Student: The target is a nuclear transport factor 2 family protein from Microbacteriaceae.

Target sequence: MVIGAPAKGGDQVEVALGFHRTLEAGDFDAFEALFTPDAVNELPFHSPVSPAEFVGAEAIAADYRKMISKRKDLQFTIHTVTTDADTNRVILEFSGRSIIGETGALYEQDYVGVFTIEGSQISRLRLYADPQRAAKALQPIR

Starting binder: SEEEEEFKELVKKAFEWEYKLNGGKLDEEDAEDFANFVLFELYGEYDPDSPEAKKIRKILFKLLKEYNEAKKQ

The two are predicted to dock like this:
């Protein structure tokens, strides 16, 4: 009997990078499929008008569709990749830039994402970002 | 209604967060910009003429006046 090798750090990194790839493509069905059905997306720096977390792949995808679908030219840049195979985590430092469709404003954000991988899916994402940058991006260009 | 009061409390909490982080130095232009942020965070919407946008602005301008008046004391 041949037992398949467990997922390696590189394979887990590819799962986590699906997050960025599907959002850049605007493919929210593929995005939803990245998550286990009961996955949790935690947002420790959430603003008071947003939840601290979203539970379930469907809820997670709905939230990202809301936040992303009216942005243009969304691009992520990965700065560092750290893996911990013992805990099935991929830690990414990355940034994103996009144009807010309604205002034309440039939105730039820096993130740390801690992705917990279960098989070929994300079971938990703890995503750190600065909500005040979003507020400033919605100011009129003057 | 209970839903309207909950909404006002949510917007007030967001205002206090923003007011504190700006050191109590917000003006009407800042409040308008913040209303756009609140509208987007709650509804994914940018339409400044929507009923939701108007409701948010009304709440925020009232709070701004109240907090700036209290600060003068």
């Amino acid at each position: 009997m041949v037992i398949g090798a467990p997922a390696k750090g590189g394979d887990q990194v590819e799962v986590a990078l699906g997050f960025h790839r599907t959002l850049e493509a605007g493919d929210f069905d593929a995005f939803e499929a990245l998550f286990t059905p009961d996955a949790v997306n935690e947002l420790p720096f959430h603003s008071p008008v947003s939840p601290a977390e979203f539970v379930g792949a469907e809820a997670i995808a709905a939230d990202y569709r809301k936040m992303i679908s009216k942005r243009k030219d969304l691009q992520f840049t990965i700065h560092t990749v750290t893996t911990d195979a013992d805990t099935n985590r991929v830690i990414l430092e990355f940034s994103g830039r996009s144009i807010i469709g309604e205002t034309g404003a440039l939105y730039e954000q820096d993130y740390v994402g801690v992705f917990t991988i279960e098989g070929s899916q994300i079971s938990r994402l703890r995503l750190y970002a600065d909500p005040q940058r979003a507020a400033k991006a919605l100011q009129p260009i003057r | 209604s209970e839903e309207e009061e909950e909404f006002k409390e949510l917007v007030k909490k967001a205002f206090e967060w923003e007011y504190k982080l700006n050191g109590g130095k917000l003006d009407e232009e800042d409040a308008e910009d913040f209303a756009n942020f609140v509208l987007f965070e709650l509804y994914g919407e940018y339409d400044p003429d929507s009923p939701e946008a108007k409701k948010i602005r009304k709440i925020l301008f009232k709070l701004l006046k109240e907090y700036n008046e209290a600060k003068k004391q």

Tutor: All the structures and binding effects here come from computed models of the complex and ratings of their interfaces, not from measurement.

Student: The first step changes the binder's Glu41 to Lys and Leu42 to Lys, both in helix 2. What happens?

Tutor: The pair is predicted to impair binding. In the parent, meaning the best design so far, both residues lie against target Val49, and Glu41 has a backbone hydrogen bond with target Lys66. The variant cannot be placed reliably. Positive charge near that lysine may be unwelcome, but the two mutations cannot be judged separately.

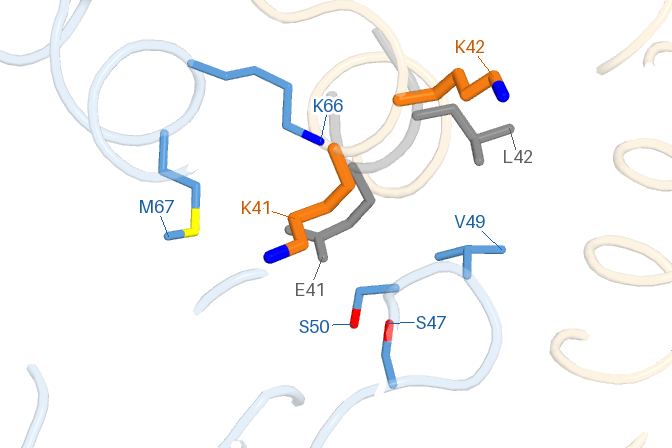
Glu41 to Lys and Leu42 to Lys, overlaid on the parent's pose, with old side chains gray, new ones orange, and target residues including Val49 and Lys66 blue. The close-ups each come from a single predicted structure, whose polar contacts are dashed; the text follows the consensus of the predictions, so the two can differ.

Student: What about Ala14 to Leu, in helix 1?

Tutor: Predicted affinity is lower. Alanine only grazes target Pro48 and Val49, and leucine yields no dependable model of the complex. There may be too little room beside this target loop for a larger side chain.

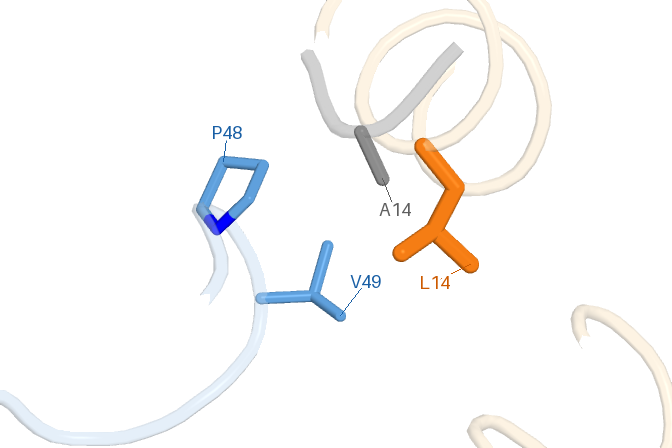
Ala14 to Leu beside target Pro48 and Val49.

Student: And Glu18 to Gln in helix 1, with Val38 to Glu in helix 2?

Tutor: That variant is inferior by the score. The parent's Glu18 hydrogen-bonds to target Gln132, while its Val38 brushes target Val49. The new contacts are uncertain. A carboxylate next to a hydrophobic valine could be costly, though either mutation might be responsible.

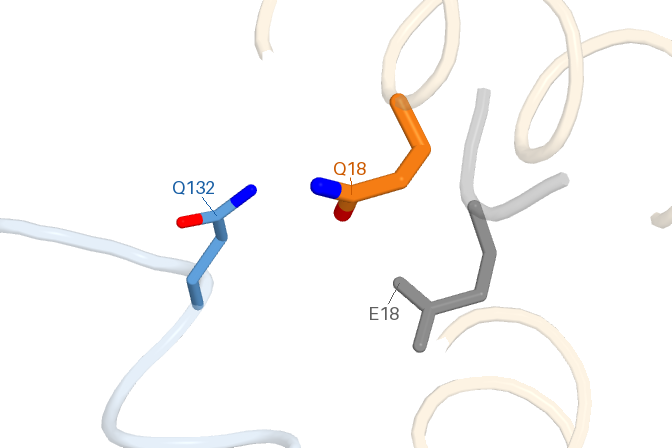
Glu18 to Gln with target Gln132.

Student: How does Asp33 to Met, in helix 2, fare?

Tutor: It is predicted to impair binding, so the starting design remains the parent. Asp33 touches target Gln139 and forms a salt bridge with target Arg142. Methionine cannot pair charges that way, which may be why no convincing binding mode emerges.

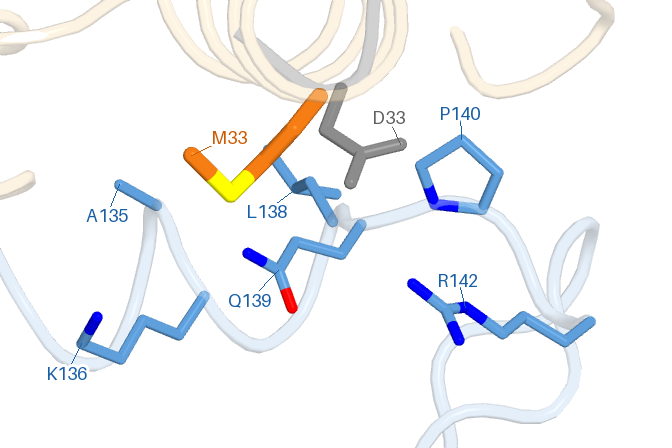
Asp33 to Met near target Gln139, Pro140 and Arg142.

Student: What does Phe37 to Tyr do, one turn along that helix?

Tutor: Predicted affinity is higher, and this becomes the parent. Phenylalanine sits against target Ser47, Ala134, Ala135 and Leu138. Tyrosine keeps the first three, trades Leu138 for Val49, and hydrogen-bonds to Ser47. A ring with a polar tip seems suited to a hydrophobic patch bordered by serine. The binder also shifts, and its Phe40 leaves target Met67 and meets target Lys66 and Pro140.

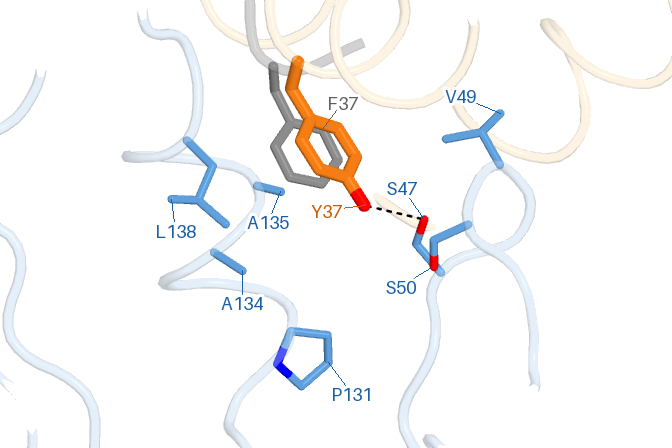
Phe37 to Tyr among target Ser47, Val49, Ala135 and Leu138.

Student: Next come Tyr37 to Val and Phe40 to Tyr, both in helix 2.

Tutor: The result is far inferior by the score, with no trustworthy placement. Valine cannot make Tyr37's hydrogen bond to target Ser47 and offers much less surface. The second mutation adds a hydroxyl to a ring that meets target Lys66, Leu138 and Pro140 in the parent. Either could hurt.

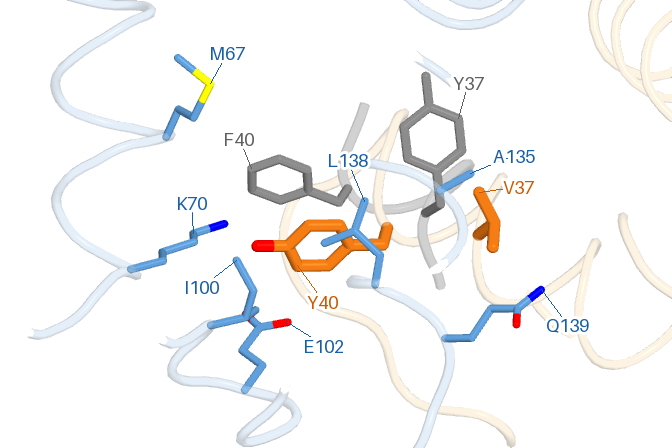
Tyr37 to Val and Phe40 to Tyr near target Met67, Ala135 and Leu138.

Student: Suppose that helix takes Tyr37 to Arg and Glu41 to Arg instead?

Tutor: Predicted affinity is far lower. In the parent, Tyr37 bonds to target Ser47 and Glu41 has a salt bridge with target Lys66. The variant's position is unresolved, but charge in a mostly hydrophobic patch and repulsion from the lysine are both plausible costs.

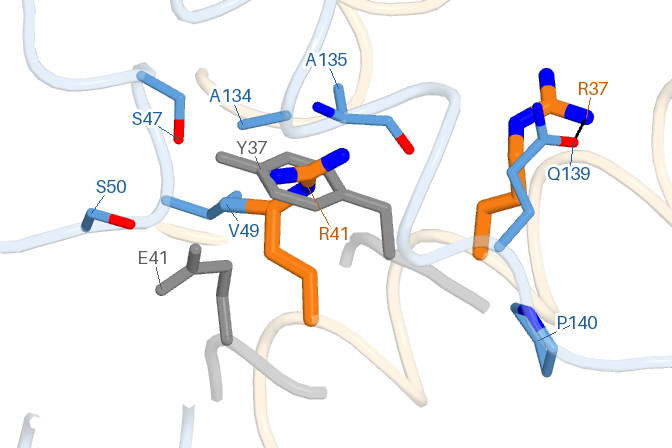
Tyr37 to Arg and Glu41 to Arg near target Ser47, Val49 and Ala135.

Student: Back in helix 1, what about Leu21 to Ala?

Tutor: This is predicted to improve binding and is carried forward. Alanine still touches target Gln132, though leucine's backbone hydrogen bond to it is gone. Binder Trp17, Asp33 and Tyr37 gain contact with target Gln132, Pro140 and Leu138, respectively, while some packing on the target's Ser47 to Val49 loop is lost. The smaller side chain may let its neighbours settle better.

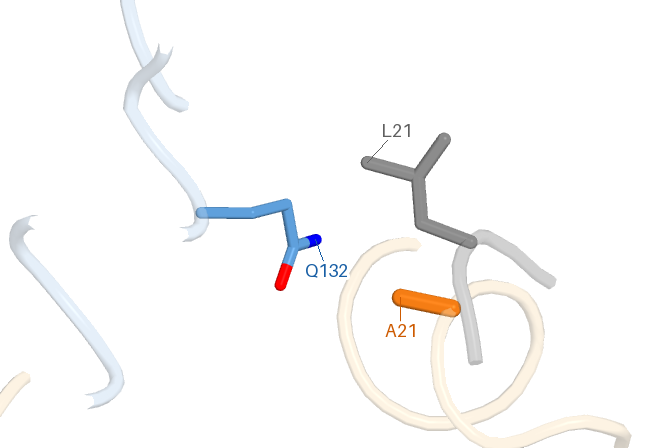
Leu21 to Ala beside target Gln132.

Student: What does Glu18 to Gln do on its own?

Tutor: Predicted affinity is essentially unchanged, and the parent stays. Glu18 now only skims target Gln132 and Gln139, whereas glutamine hydrogen-bonds to Gln132. An added hydrogen bond may bring little when it merely replaces one to water.

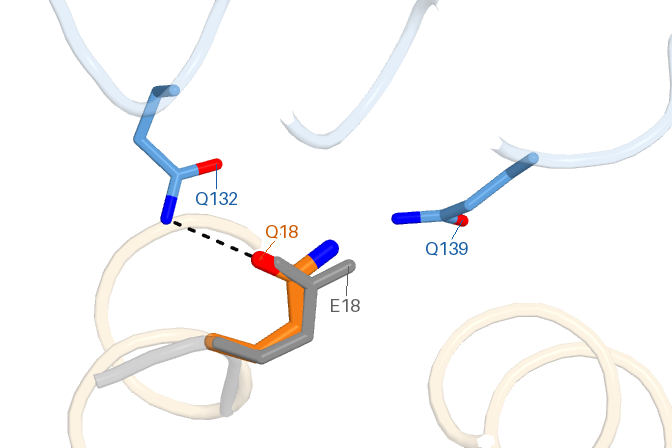
Glu18 to Gln with target Gln132 and Gln139.

Student: And Glu41 to Met, in helix 2?

Tutor: On this parent it is predicted to impair binding severely. Glu41 rests on target Val49 and has its backbone hydrogen bond with target Lys66. The variant gives no reliable complex, and since methionine could in principle make both contacts, they do not explain the loss.

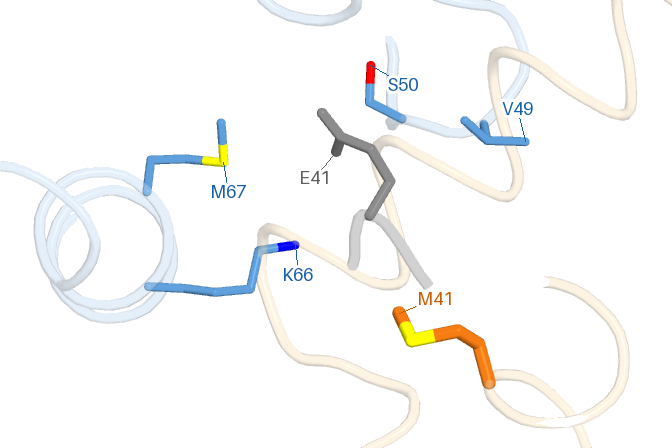
Glu41 to Met, overlaid on the parent's pose, near target Val49, Lys66 and Met67.

Student: How about one mutation in each helix, Glu18 to Arg and Phe34 to Tyr?

Tutor: By the score, that is far inferior. Both original residues lie at the fringe, just reaching target Gln139, with Glu18 also close to target Gln132. The variant finds no clear docking position, and such light contacts leave the size of the drop unexplained.

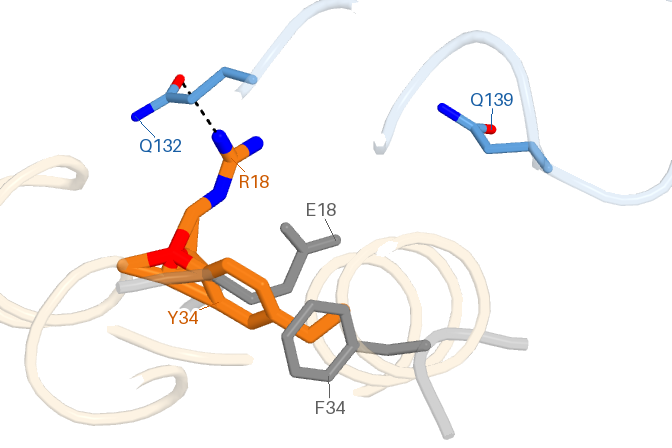
Glu18 to Arg and Phe34 to Tyr near target Gln132 and Gln139.

Student: What follows from Trp17 to Phe with Glu18 to His, in helix 1?

Tutor: Much lower predicted affinity. Trp17 spans target Ser47, Pro48, Pro131, Gln132 and Ala135, bridging a loop and a helix, while binder Glu18 hardly engages. A smaller ring may fail to cover that span, but the variant's geometry is uncertain and the histidine could share the blame.

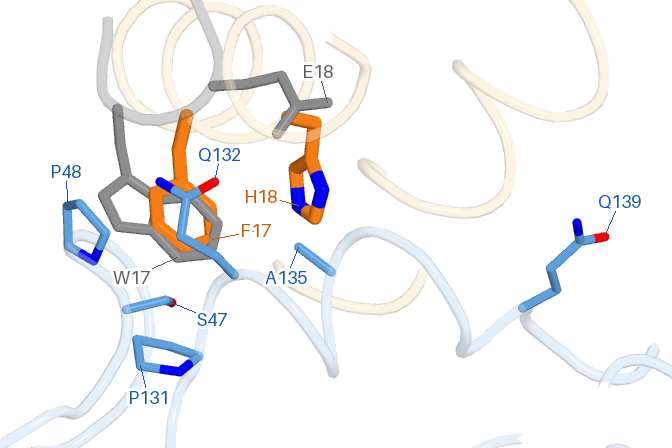
Trp17 to Phe and Glu18 to His near target Pro48, Pro131 and Gln132.

Student: What if position 37 reverts, Tyr37 to Phe?

Tutor: The reversion is inferior by the score. Phenylalanine lies against target Ser47, Val49, Ala134, Ala135 and Leu138, but the hydrogen bond to Ser47 disappears, as does a salt bridge from binder Glu45 to target Lys70. The ring still packs well, so the comparison suggests that the hydroxyl itself is useful.

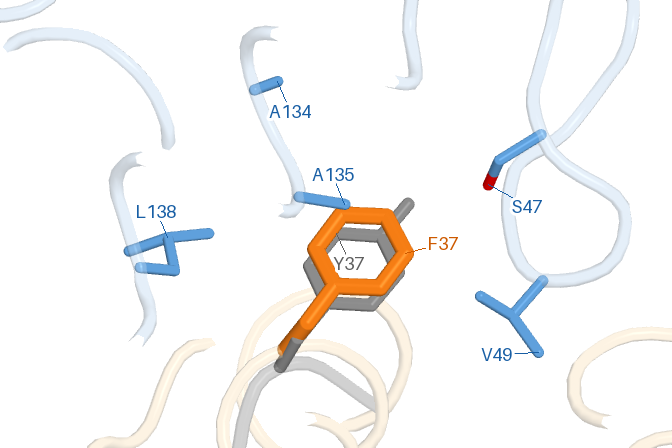
Tyr37 to Phe among target Ser47, Val49, Ala135 and Leu138.

Student: And Glu41 to Asn with Leu42 to Ile, in helix 2?

Tutor: Together they are predicted to impair binding greatly. Asparagine stays on target Val49 but lacks the backbone hydrogen bond with target Lys66, and isoleucine loses leucine's faint contact with that valine. Both new residues also favor helices less than the old ones, which might disturb the local backbone.

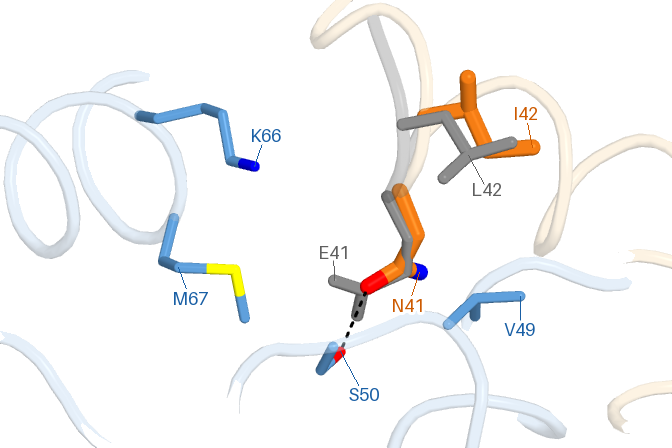
Glu41 to Asn and Leu42 to Ile near target Val49 and Lys66.

Student: The next step pairs Asn36 to Val in helix 2 with Tyr46 to Phe in the loop after it.

Tutor: This design is superior by the score and becomes the parent. Neither old residue holds a lasting contact, whereas Val36 meets target Pro140 and Phe46 meets target Glu102 and Leu138. Binder Phe34 also settles on target Gln139, although binder Glu45 loses its salt bridge with target Lys70. Added nonpolar packing probably helps, but neither mutation can take sole credit.

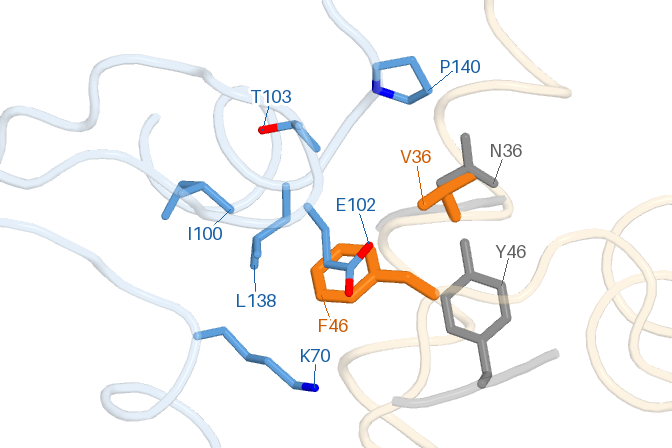
Asn36 to Val and Tyr46 to Phe near target Glu102, Leu138 and Pro140, with the old binder overlaid on the new pose.

Student: What about Glu29 to Gln together with Glu41 to Met, both in helix 2?

Tutor: Predicted affinity is higher, and both are kept. Gln29 gives up glutamate's salt bridge with target Arg142, while binder Asp33 gains packing on that arginine. Met41 retains target Val49 and the backbone bond with target Lys66, and adds target Met67, a fitting hydrophobic partner. Yet Glu41 to Met alone fares very badly on the earlier parent, so its effect apparently depends on binder Gln29, Val36 or Phe46.

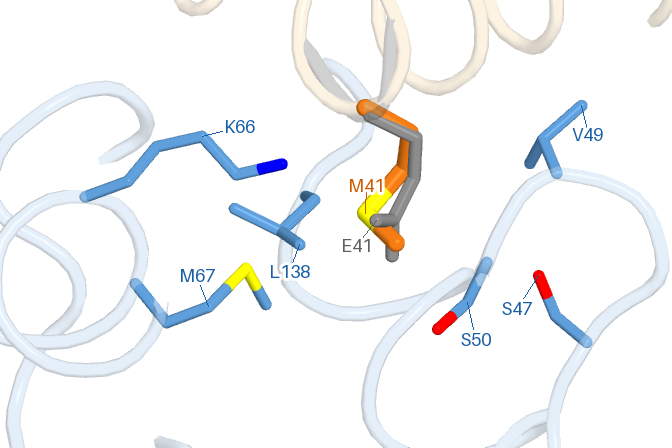
Glu41 to Met among target Val49, Lys66 and Met67.

Student: How does Tyr37 to Met do in the same helix?

Tutor: It is far inferior by the score, and the binder has no well-defined seat. Tyrosine bonds to target Ser47 and presses against target Val49, Ala135 and Leu138. Methionine has neither ring nor hydroxyl, so hydrophobicity alone appears insufficient here.

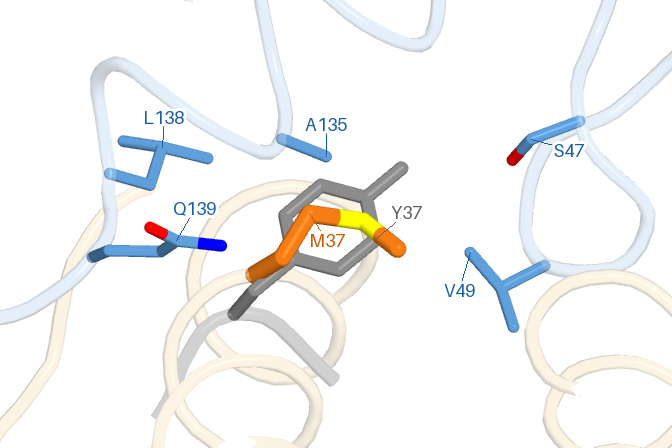
Tyr37 to Met near target Ser47, Val49, Ala135 and Leu138.

Student: And Phe34 to Tyr by itself?

Tutor: That is predicted to impair binding sharply. Phenylalanine leans on target Gln139, while tyrosine keeps no consistent contact. The binder shifts, losing the salt bridge from its Asp33 to target Arg142 and the backbone bond from its Met41 to target Lys66. The parent's arrangement may not accommodate the hydroxyl, which could also bear on the earlier pairing with Glu18 to Arg.

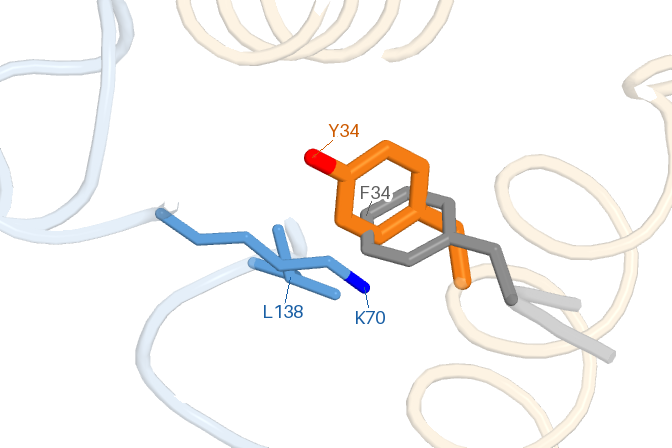
Phe34 to Tyr with target Lys70 and Leu138, the old binder overlaid on the new pose.

Student: What does Leu42 to Tyr do, late in helix 2?

Tutor: It is about level by the score, so the parent is retained. Tyrosine loses leucine's contact with target Val49, while binder Asp33 gains one with target Gln139. That leucine contact seems dispensable in this design.

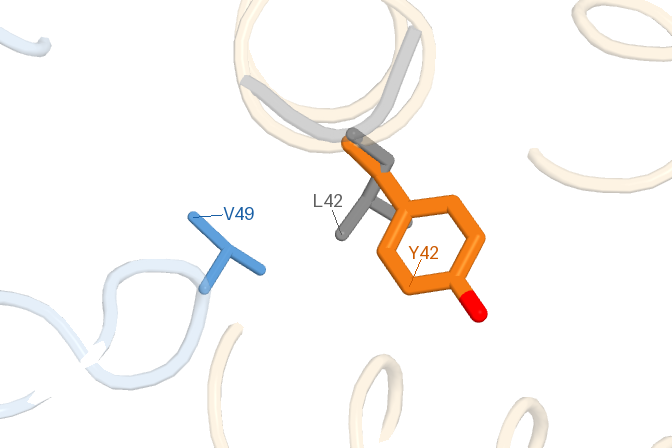
Leu42 to Tyr with target Val49.

Student: Which design comes out best overall?

Tutor: The one carrying Leu21 to Ala, Glu29 to Gln, Asn36 to Val, Phe37 to Tyr, Glu41 to Met and Tyr46 to Phe. Its predicted affinity is far higher than the starting binder's, and its interface is modelled with confidence.

Final sequence: SEEEEEFKELVKKAFEWEYKANGGKLDEQDAEDFAVYVLFMLYGEFDPDSPEAKKIRKILFKLLKEYNEAKKQ

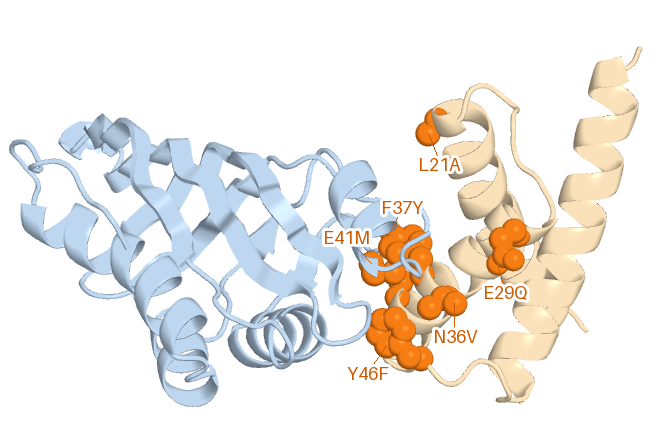
The final complex, with the target pale blue, the binder pale orange and side chains that differ from the start as orange spheres.

Student: So what does this target want from a binder?

Tutor: The predictions favor a largely hydrophobic face with a few well-placed polar groups. The clearest preference is tyrosine at binder position 37, bonding to target Ser47 while its ring covers target Val49, Ala135 and Leu138. Binder Trp17 bridges target Pro48 and Pro131, and binder Phe40 lies on target Lys66, Met67 and Leu138, though neither is mutated alone. Binder Asp33 supplies a negative charge for target Arg142.

Around that core, the models favor a small alanine at binder position 21, phenylalanine at 34, and the nonpolar pair Val36 and Phe46. Binder Met41 suits target Val49 and Met67, but is favored only in the design that also has that pair and Gln29. On the binder, the predictions argue against leucine at 14, methionine at 33, a hydroxyl at 34 and losing the ring at 37. More tentatively, since the evidence comes from paired mutations, they disfavor positive charge facing target Lys66.